The target is a mannose-6-phosphate isomerase-like protein of the cupin superfamily, from Actinomycetota.

Target sequence: MNQNVVSDSADVYPAKFVSKPWGREMIFAEIDDLYVGKVLYVNAGESLSLQLHNEKTETICVVAGRGRLEFGSDPDALEGAAFGPGDVVHLPAGVLHRLSAEENLVVAEVSTAFSGWRDDVVRVDDRYGRSGTTAP

Starting antibody Fv, numbered sequentially along each chain: VH: QVQLQQSGPELVKPGASVKISCKASGYTFTDYYMNWVKQRPGQGLEWIGRINPDTGYTNYSEKFKGKATLTADKSSSTAYMHLSSLTSVDSAVYFCARQGSESVETQVMDYWGQGTSVTVSS VL: DILLTQSPAILSVSPGERVSLSCRASQSVLGVLHWYQQRTNGSPRPLIKYRSTLESGIPSRFSGSGSGTDFTLNINSVESEDIADYFCQQMLQLPYTFGAGTKLELK

In silico complex, binder last:
């Protein structure tokens, strides 16, 4: 059974926001078994953890700002590229990646919504080092 | 102060079931996975499974599918593990251990309960 | 499943000695390798996360290193309070797995 964000008819509603150590994300689509859609707002000077997904695949595109994307299969030998408006990258399952913002960065993300997608992240470092706390 | 307080020791007969509780305090319960780990005397640690208390989503080690059932009660900040059809190999100490979820970046099992001893006597 | 092999199984030491405990994974864990200490009748506690990051409150005599499949926990100068079992753990993928442990005992 498909679980849509909305009712069986078209309607307009506010998106869902989630606070992160590096900024925040806006979730605008959560269609189980189909797709997830998000916008990431990454504050200048912040970065996401180096991470991978075991099953999720995703595609990300810079909408505004400037940053850097590191990626690869070996955490000790990552490739890197400048990542600016209109740049797109597809990240298959198992590919390490880290997004860093040089300016306030706005990134659109779409990804697969398999069962368990909300829990499918493996962080291979812990930039913010939080233990025993909750943080907005 | 983060604490995980587990229910007391269980002595049961073969074929019985037990339900072990793990009451969390000192943190936001729904921001962390709860893991369960088995330790038999003189043996290492075995991961049983984990639950996302916010969503109820579970993952189990294949070895424990059908043996263990994980649940969580948000209102009491308590995780539960139900073990069914107990035999002597199920005699062990069982730990709960928290792990940061998507909203918390730490992935280590940073706080552990005191352990619950389950003894299955023939 | 990722198998973690710890060696030695038992290590007898005197206070002040430097010791090294080994953990080898059956495949790369990409540095998602943690170390835990468990004293007799106690619960495991984390010592080192992500192969080399010391947990808060853990004495600096503990350190970790390694990459890929080979990891080491070092205790620079063993103290009597360090007598315990030590476990490595991978959390790269489910199921999470532990090594069988190294028992550190006083000679």
């Amino acid at each position: 059974m498909n679980q849509n964000v909305v009712s069986d008819s078209a309607d307009v509603y506010p998106a869902k926001f989630v606070s992160k150590p590096w900024g925040r994300e806006m979730i605008f689509a959560e269609i189980d078994d189909l797709y997830v859609g998000k916008v990431l707002y990454v504050n200048a000077g912040e970065s996401l953890s180096l991470q991978l997904h075991n099953e999720k695949t995703e595609t990300i595109c810079v909408v505004a700002g400037r940053g850097r994307l590191e990626f690869g299969s070996d955490p000790d030998a990552l490739e890197g590229a400048a990542f600016g408006p209109g740049d797109v990258v597809h990240l298959p399952a198992g590919v390490l990646h880290r997004l860093s913002a040089e300016e306030n960065l706005v990134v659109a993300e779409v990804s697969t919504a398999f069962s368990g997608w909300r829990d499918d992240v493996v962080r291979v470092d812990d930039r913010y080092g939080r233990s025993g706390t909750t943080a907005p | 102060q983060v604490q995980l307080q587990q229910s007391g020791p269980e002595l049961v007969k073969p074929g019985a079931s037990v339900k072990i509780s793990c009451k969390a305090s000192g943190y936001t319960f729904t921001d962390y996975y709860m893991n369960w780990v088995k330790q038999r005397p003189g043996q290492g640690l075995e991961w049983i499974g984990r639950i996302n208390p916010d969503t109820g989503y579970t993952n189990y080690s294949e070895k424990f599918k059908g043996k263990a059932t994980l649940t969580a009660d948000k209102s009491s900040s308590t995780a539960y593990m139900h073990l069914s059809s107990l035999t002597s190999v199920d005699s062990a100490v069982y730990f709960c251990a928290r792990q940061g979820s998507e909203s918390v970046e730490t992935q280590v099992m940073d706080y552990w309960g005191q352990g619950t001893s389950v003894t299955v006597s023939s | 499943d990722i198998l973690l092999t710890q060696s030695p199984a038992i290590l007898s030491v005197s206070p002040g000695e430097r010791v090294s405990l080994s953990c080898r994974a059956s495949q790369s864990v990409l540095g998602v390798l943690h170390w835990y200490q468990q004293r007799t009748n106690g619960s495991p506690r984390p010592l080192i996360k992500y192969r080399s990051t010391l947990e808060s409150g853990i004495p600096s005599r503990f350190s970790g290193s390694g990459s890929g499949t080979d990891f080491t926990l070092n205790i620079n100068s063993v103290e009597s309070e360090d007598i315990a079992d030590y476990f490595c753990q991978q959390m790269l993928q489910l199921p999470y797995t532990f090594g069988a442990g190294t028992k550190l005992e006083l000679k």

All structures and effects described here come from computation, not from experimental measurement.

What does heavy-chain p.Pro53Ala, in CDR-H2, do to the starting design?

Prediction: It is neutral. The pose shifts, but neither the rigid proline nor the alanine keeps steady contact with the target. The starting design remains the incumbent, the best so far.

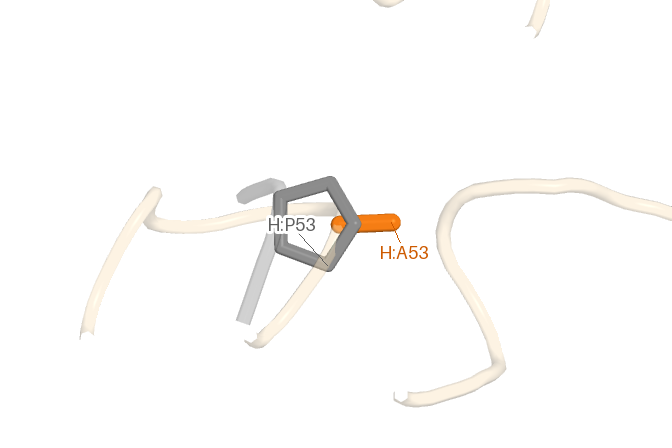
Heavy-chain p.Pro53Ala, old side chain gray and new orange, with no target residue (otherwise blue) near enough to draw. In every panel, a dashed line is a polar contact in that particular model; the text goes by what most predictions agree on, which may be fewer bonds.

How does light-chain p.Met91Leu, in CDR-L3, compare?

Prediction: The modelled interface improves, and Leu91 is carried forward. Flexible methionine and branched leucine both merely graze target Val122. The pose shifts, but the contacts do not explain the gain.

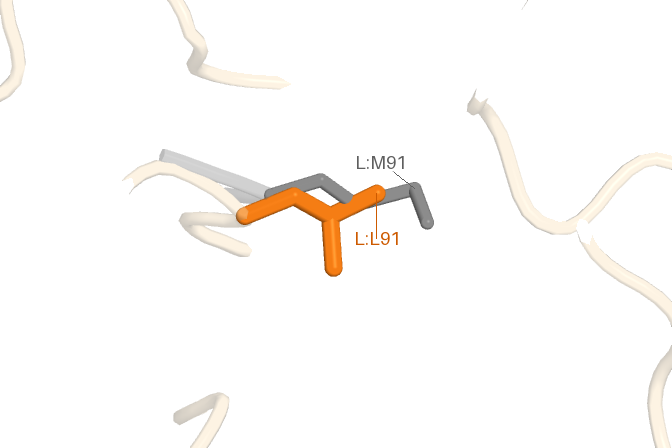
Light-chain p.Met91Leu, with no target residue close enough to show.

What if one round combines heavy-chain p.Tyr57His in CDR-H2 and p.Gln107Asp in CDR-H3?

Prediction: The pair comes out far behind and is dropped. In the incumbent, Tyr57 lies against target Ser115 and Gly116, while Gln107 hydrogen-bonds to the backbone of target Val121 and Arg123. Aspartate is shorter and lacks glutamine's donor group, so it may fail to keep those bonds. However, the variant cannot be placed reliably on the target, and neither substitution can be blamed alone.

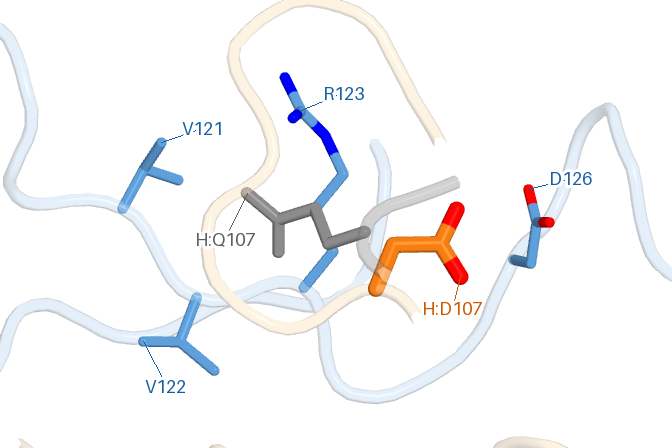
Heavy-chain p.Gln107Asp laid onto the earlier pose, beside target Val121, Val122, Arg123 and Asp126.

What follows from heavy-chain p.Glu102His, in CDR-H3?

Prediction: Modelled binding is reduced, so Glu102 stays. The glutamate forms a salt bridge with target Lys20, rests on Val121 and hydrogen-bonds through its backbone to Arg123. Histidine keeps that backbone bond and adds hydrogen bonds to target Lys20 and the Arg118 backbone. These apparently cannot repay the lost charge pairing and packing.

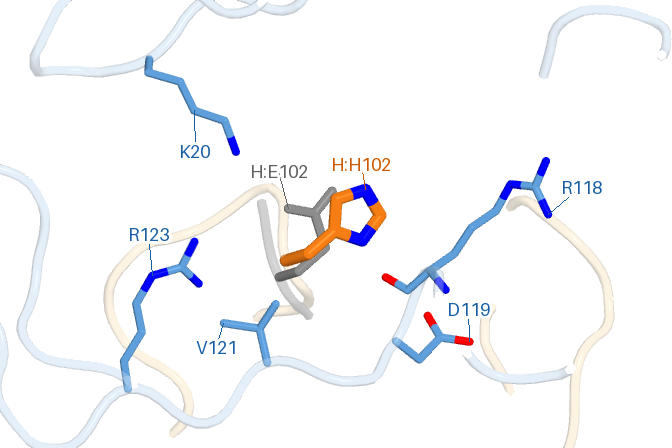
Heavy-chain p.Glu102His among target Lys20, Arg118, Val121 and Arg123.

And heavy-chain p.Thr55Phe, in CDR-H2?

Prediction: The modelled interface deteriorates, and the incumbent stands. Threonine has no steady partner, whereas phenylalanine leans on target Arg118. Heavy-chain Tyr57 also gains packing and a hydrogen bond with Arg118, but stops packing against target Ser115. The new ring may draw its neighbour out of a better arrangement.

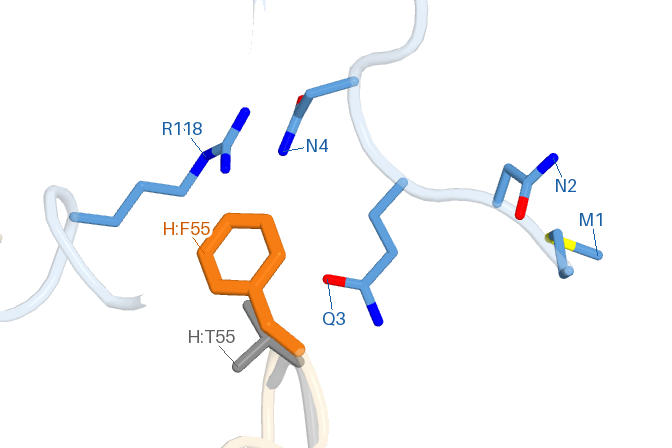
Heavy-chain p.Thr55Phe near target Arg118 and Met1 through Asn4.

What happens with heavy-chain p.Met34Ile in CDR-H1 plus light-chain p.Gly31Ser in CDR-L1?

Prediction: This pair comes out ahead, and both join the incumbent. Heavy-chain position 34 makes no lasting target contact before or after. Light-chain Ser31 hydrogen-bonds to the target Val124 backbone, where glycine had no steady contact, and neighbouring Leu30 now packs against target Leu96. Added polar and hydrophobic contacts could explain the gain, though the round does not separate the substitutions.

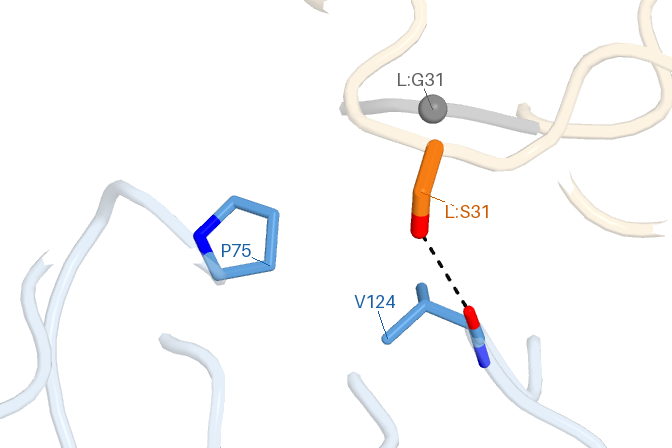
Light-chain p.Gly31Ser beside target Pro75 and Val124.

How does the design respond to light-chain p.Glu55Asp, in CDR-L2?

Prediction: Computed binding is essentially unchanged, and Glu55 is retained. The shorter acid loses a hydrogen bond to target Ser131, and heavy-chain Glu105 loses its packing against target Arg123. Neither contact seems decisive here.

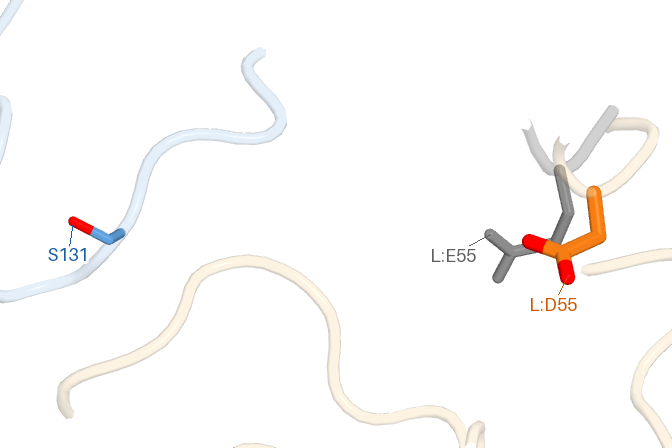
Light-chain p.Glu55Asp beside target Ser131.

Where does the combination of heavy-chain p.Tyr57His and p.Glu102Trp land?

Prediction: It is strongly deleterious and is set aside. His57 trades packing on target Ser115 and Gly116 for a hydrogen bond to Asp119. Trp102 lies against target Val18 and Arg118, bonds through its backbone to Lys20 and Arg123, and removes a like-charge encounter with Glu25, but it forfeits the Lys20 salt bridge. Elsewhere, heavy-chain Asn52 loses packing on target Asp119, while light-chain Tyr50 gains packing on target Arg123. The missing salt bridge echoes p.Glu102His, although either substitution could contribute.

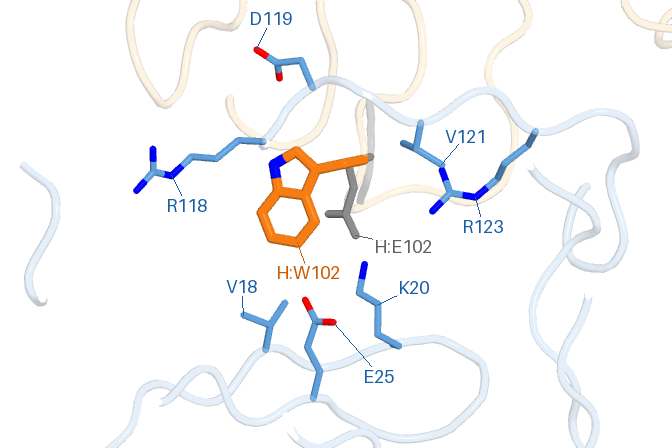
Heavy-chain p.Glu102Trp among target Val18, Lys20, Glu25, Arg118 and Arg123.

What about heavy-chain p.Glu105Tyr, in CDR-H3?

Prediction: It falls behind the incumbent and is not kept. Glutamate makes a salt bridge with target Arg123, hydrogen-bonds to Ser49 and nestles against Pro21, Arg123 and Tyr128. Tyrosine only rests on Ser49, and heavy-chain Thr106 loses its hydrogen bond to target Asp126. This site probably suits a flexible acid better than a bulky neutral ring.

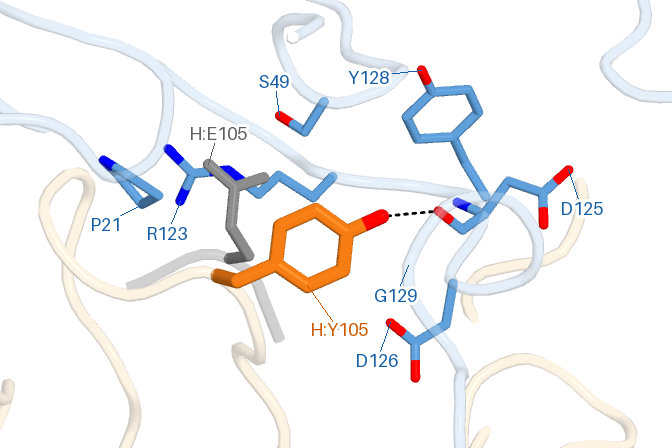
Heavy-chain p.Glu105Tyr with target Pro21, Ser49, Arg123, Asp126 and Tyr128.

What is the effect of heavy-chain p.Ser103Asn, in the same loop?

Prediction: The modelled interface holds level, so Ser103 stays. Serine brushes target Lys20, and asparagine brushes Thr133 and Thr134 as well. Such glancing contacts appear to add little.

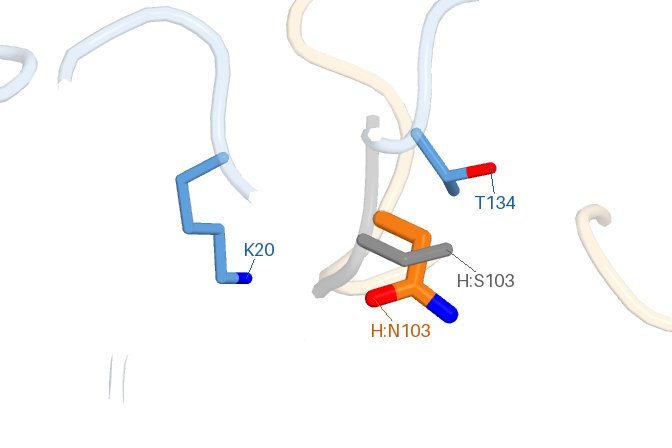
Heavy-chain p.Ser103Asn near target Lys20 and Thr134.

How do heavy-chain p.Tyr57Arg and p.Gln107Trp fare together?

Prediction: Expected binding is greatly reduced, and neither is adopted. Arg57 forms a salt bridge with target Asp119 but leaves Ser115 and Gly116. Trp107 covers target Val121 through Arg123 without glutamine's hydrogen bonds to the backbone. Heavy-chain Glu102 moves its salt bridge from target Lys20 to Lys38, gaining a backbone bond to Lys20. Heavy-chain Glu105 gains a hydrogen bond to target Trp22 but loses packing on Arg123, and heavy-chain Asn52 loses packing on target Asp119. The larger residues may disturb a well-matched polar network, with each one's share unknown.

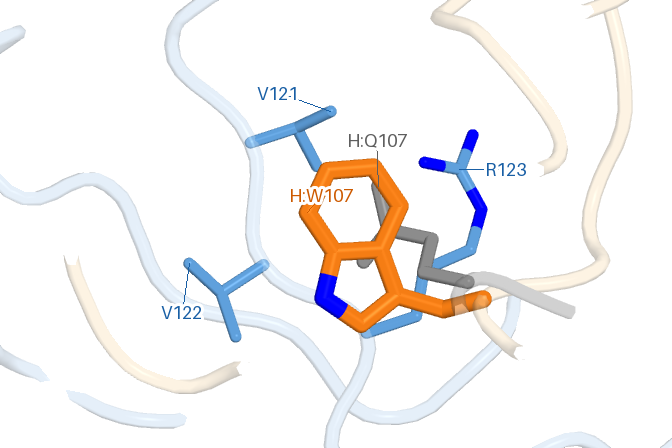
Heavy-chain p.Gln107Trp against target Val121, Val122 and Arg123.

What does heavy-chain p.Tyr33Phe do in CDR-H1?

Prediction: It is beneficial, and Phe33 enters the incumbent. The ring still sits on target Asp119, but removing the hydroxyl ends the hydrogen bonds to that residue's side chain and backbone. Heavy-chain Thr106 also loses its bond to target Asp126. These losses do not explain the gain; perhaps the hydroxyl costs more to strip of water than its bonds return.

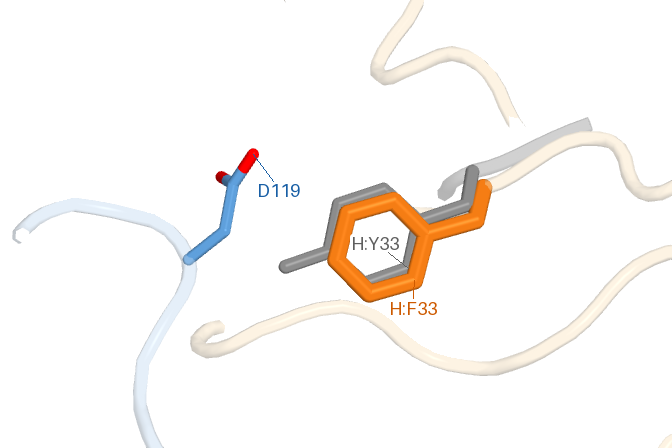
Heavy-chain p.Tyr33Phe beside target Asp119.

What comes of heavy-chain p.Ser103Phe?

Prediction: Modelled binding is about the same, leaving the incumbent in place. Serine now just skims target Thr133, whereas phenylalanine packs against Val18, and heavy-chain Ser101 gains a backbone hydrogen bond to target Arg123. With asparagine also neutral, position 103 looks tolerant.

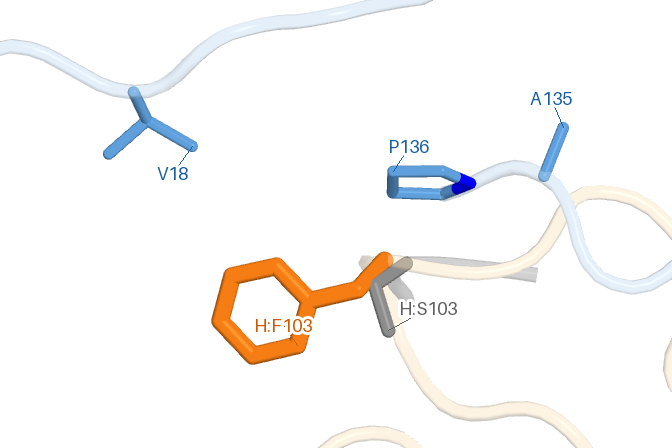
Heavy-chain p.Ser103Phe near target Val18, Ala135 and Pro136.

How does heavy-chain p.Tyr57Gly compare with the incumbent?

Prediction: The modelled interface deteriorates, so Tyr57 stays. Tyrosine hydrogen-bonds to target Ser115 and lies over Ser115 and Gly116, while glycine holds no steady contact. This round isolates position 57 and suggests that its side chain contributes by covering that loop.

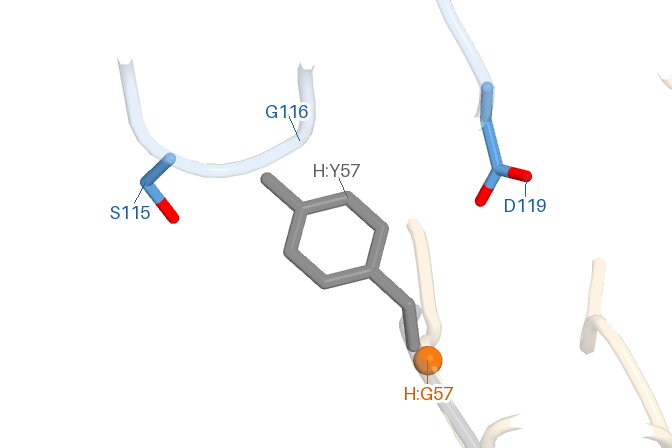
Heavy-chain p.Tyr57Gly with target Ser115, Gly116 and Asp119.

The best design overall carries heavy-chain p.Tyr33Phe and p.Met34Ile with light-chain p.Gly31Ser and p.Met91Leu. It comes out far ahead of the start in the prediction, with a confidently modelled interface.

Final sequence: VH: QVQLQQSGPELVKPGASVKISCKASGYTFTDYFINWVKQRPGQGLEWIGRINPDTGYTNYSEKFKGKATLTADKSSSTAYMHLSSLTSVDSAVYFCARQGSESVETQVMDYWGQGTSVTVSS VL: DILLTQSPAILSVSPGERVSLSCRASQSVLSVLHWYQQRTNGSPRPLIKYRSTLESGIPSRFSGSGSGTDFTLNINSVESEDIADYFCQQLLQLPYTFGAGTKLELK

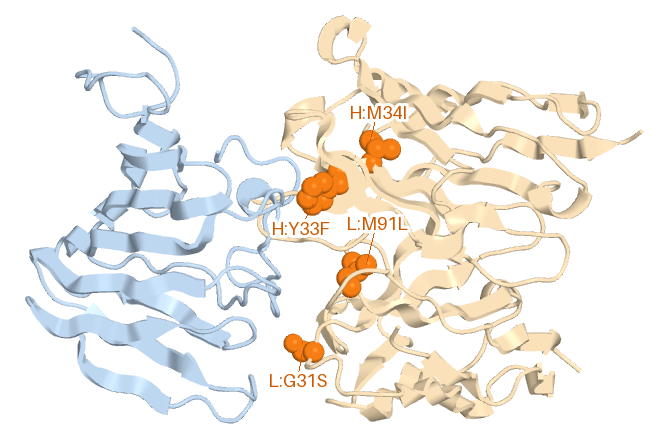
The final complex, target pale blue and binder pale orange, with side chains that differ from the start as orange spheres.

What, then, does this target want from a binder? The predictions favor a close fit along its Val121 to Asp126 loop. Heavy-chain Gln107 and light-chain Ser31 offer neutral polar groups to that backbone, light-chain Val32 and Tyr50 supply hydrophobic and aromatic packing, and heavy-chain Val104 bonds through its backbone to target Arg123. Complementary charges complete the fit: heavy-chain Glu102 and Glu105 pair with target Lys20 and Arg123, and light-chain Lys49 and Arg51 with target Asp126 and Asp76.

Nearby, the favored design sets heavy-chain Tyr57 over target Ser115 and Gly116, and meets target Asp119 with the nonpolar ring of heavy-chain Phe33 and the amide of Asn52. Light-chain Leu30 covers target Pro75 and Leu96, and light-chain Leu92 meets target Leu52, although these, like several other contact positions, are untested by substitution. Leucine is preferred to methionine at light-chain 91, for unclear reasons.

The predictions disfavor replacing the CDR-H3 glutamates with rings, removing the side chain of heavy-chain Tyr57, changing it together with Gln107, or placing phenylalanine at heavy-chain 55. In these models, new contacts seldom pay when they displace well-matched ones.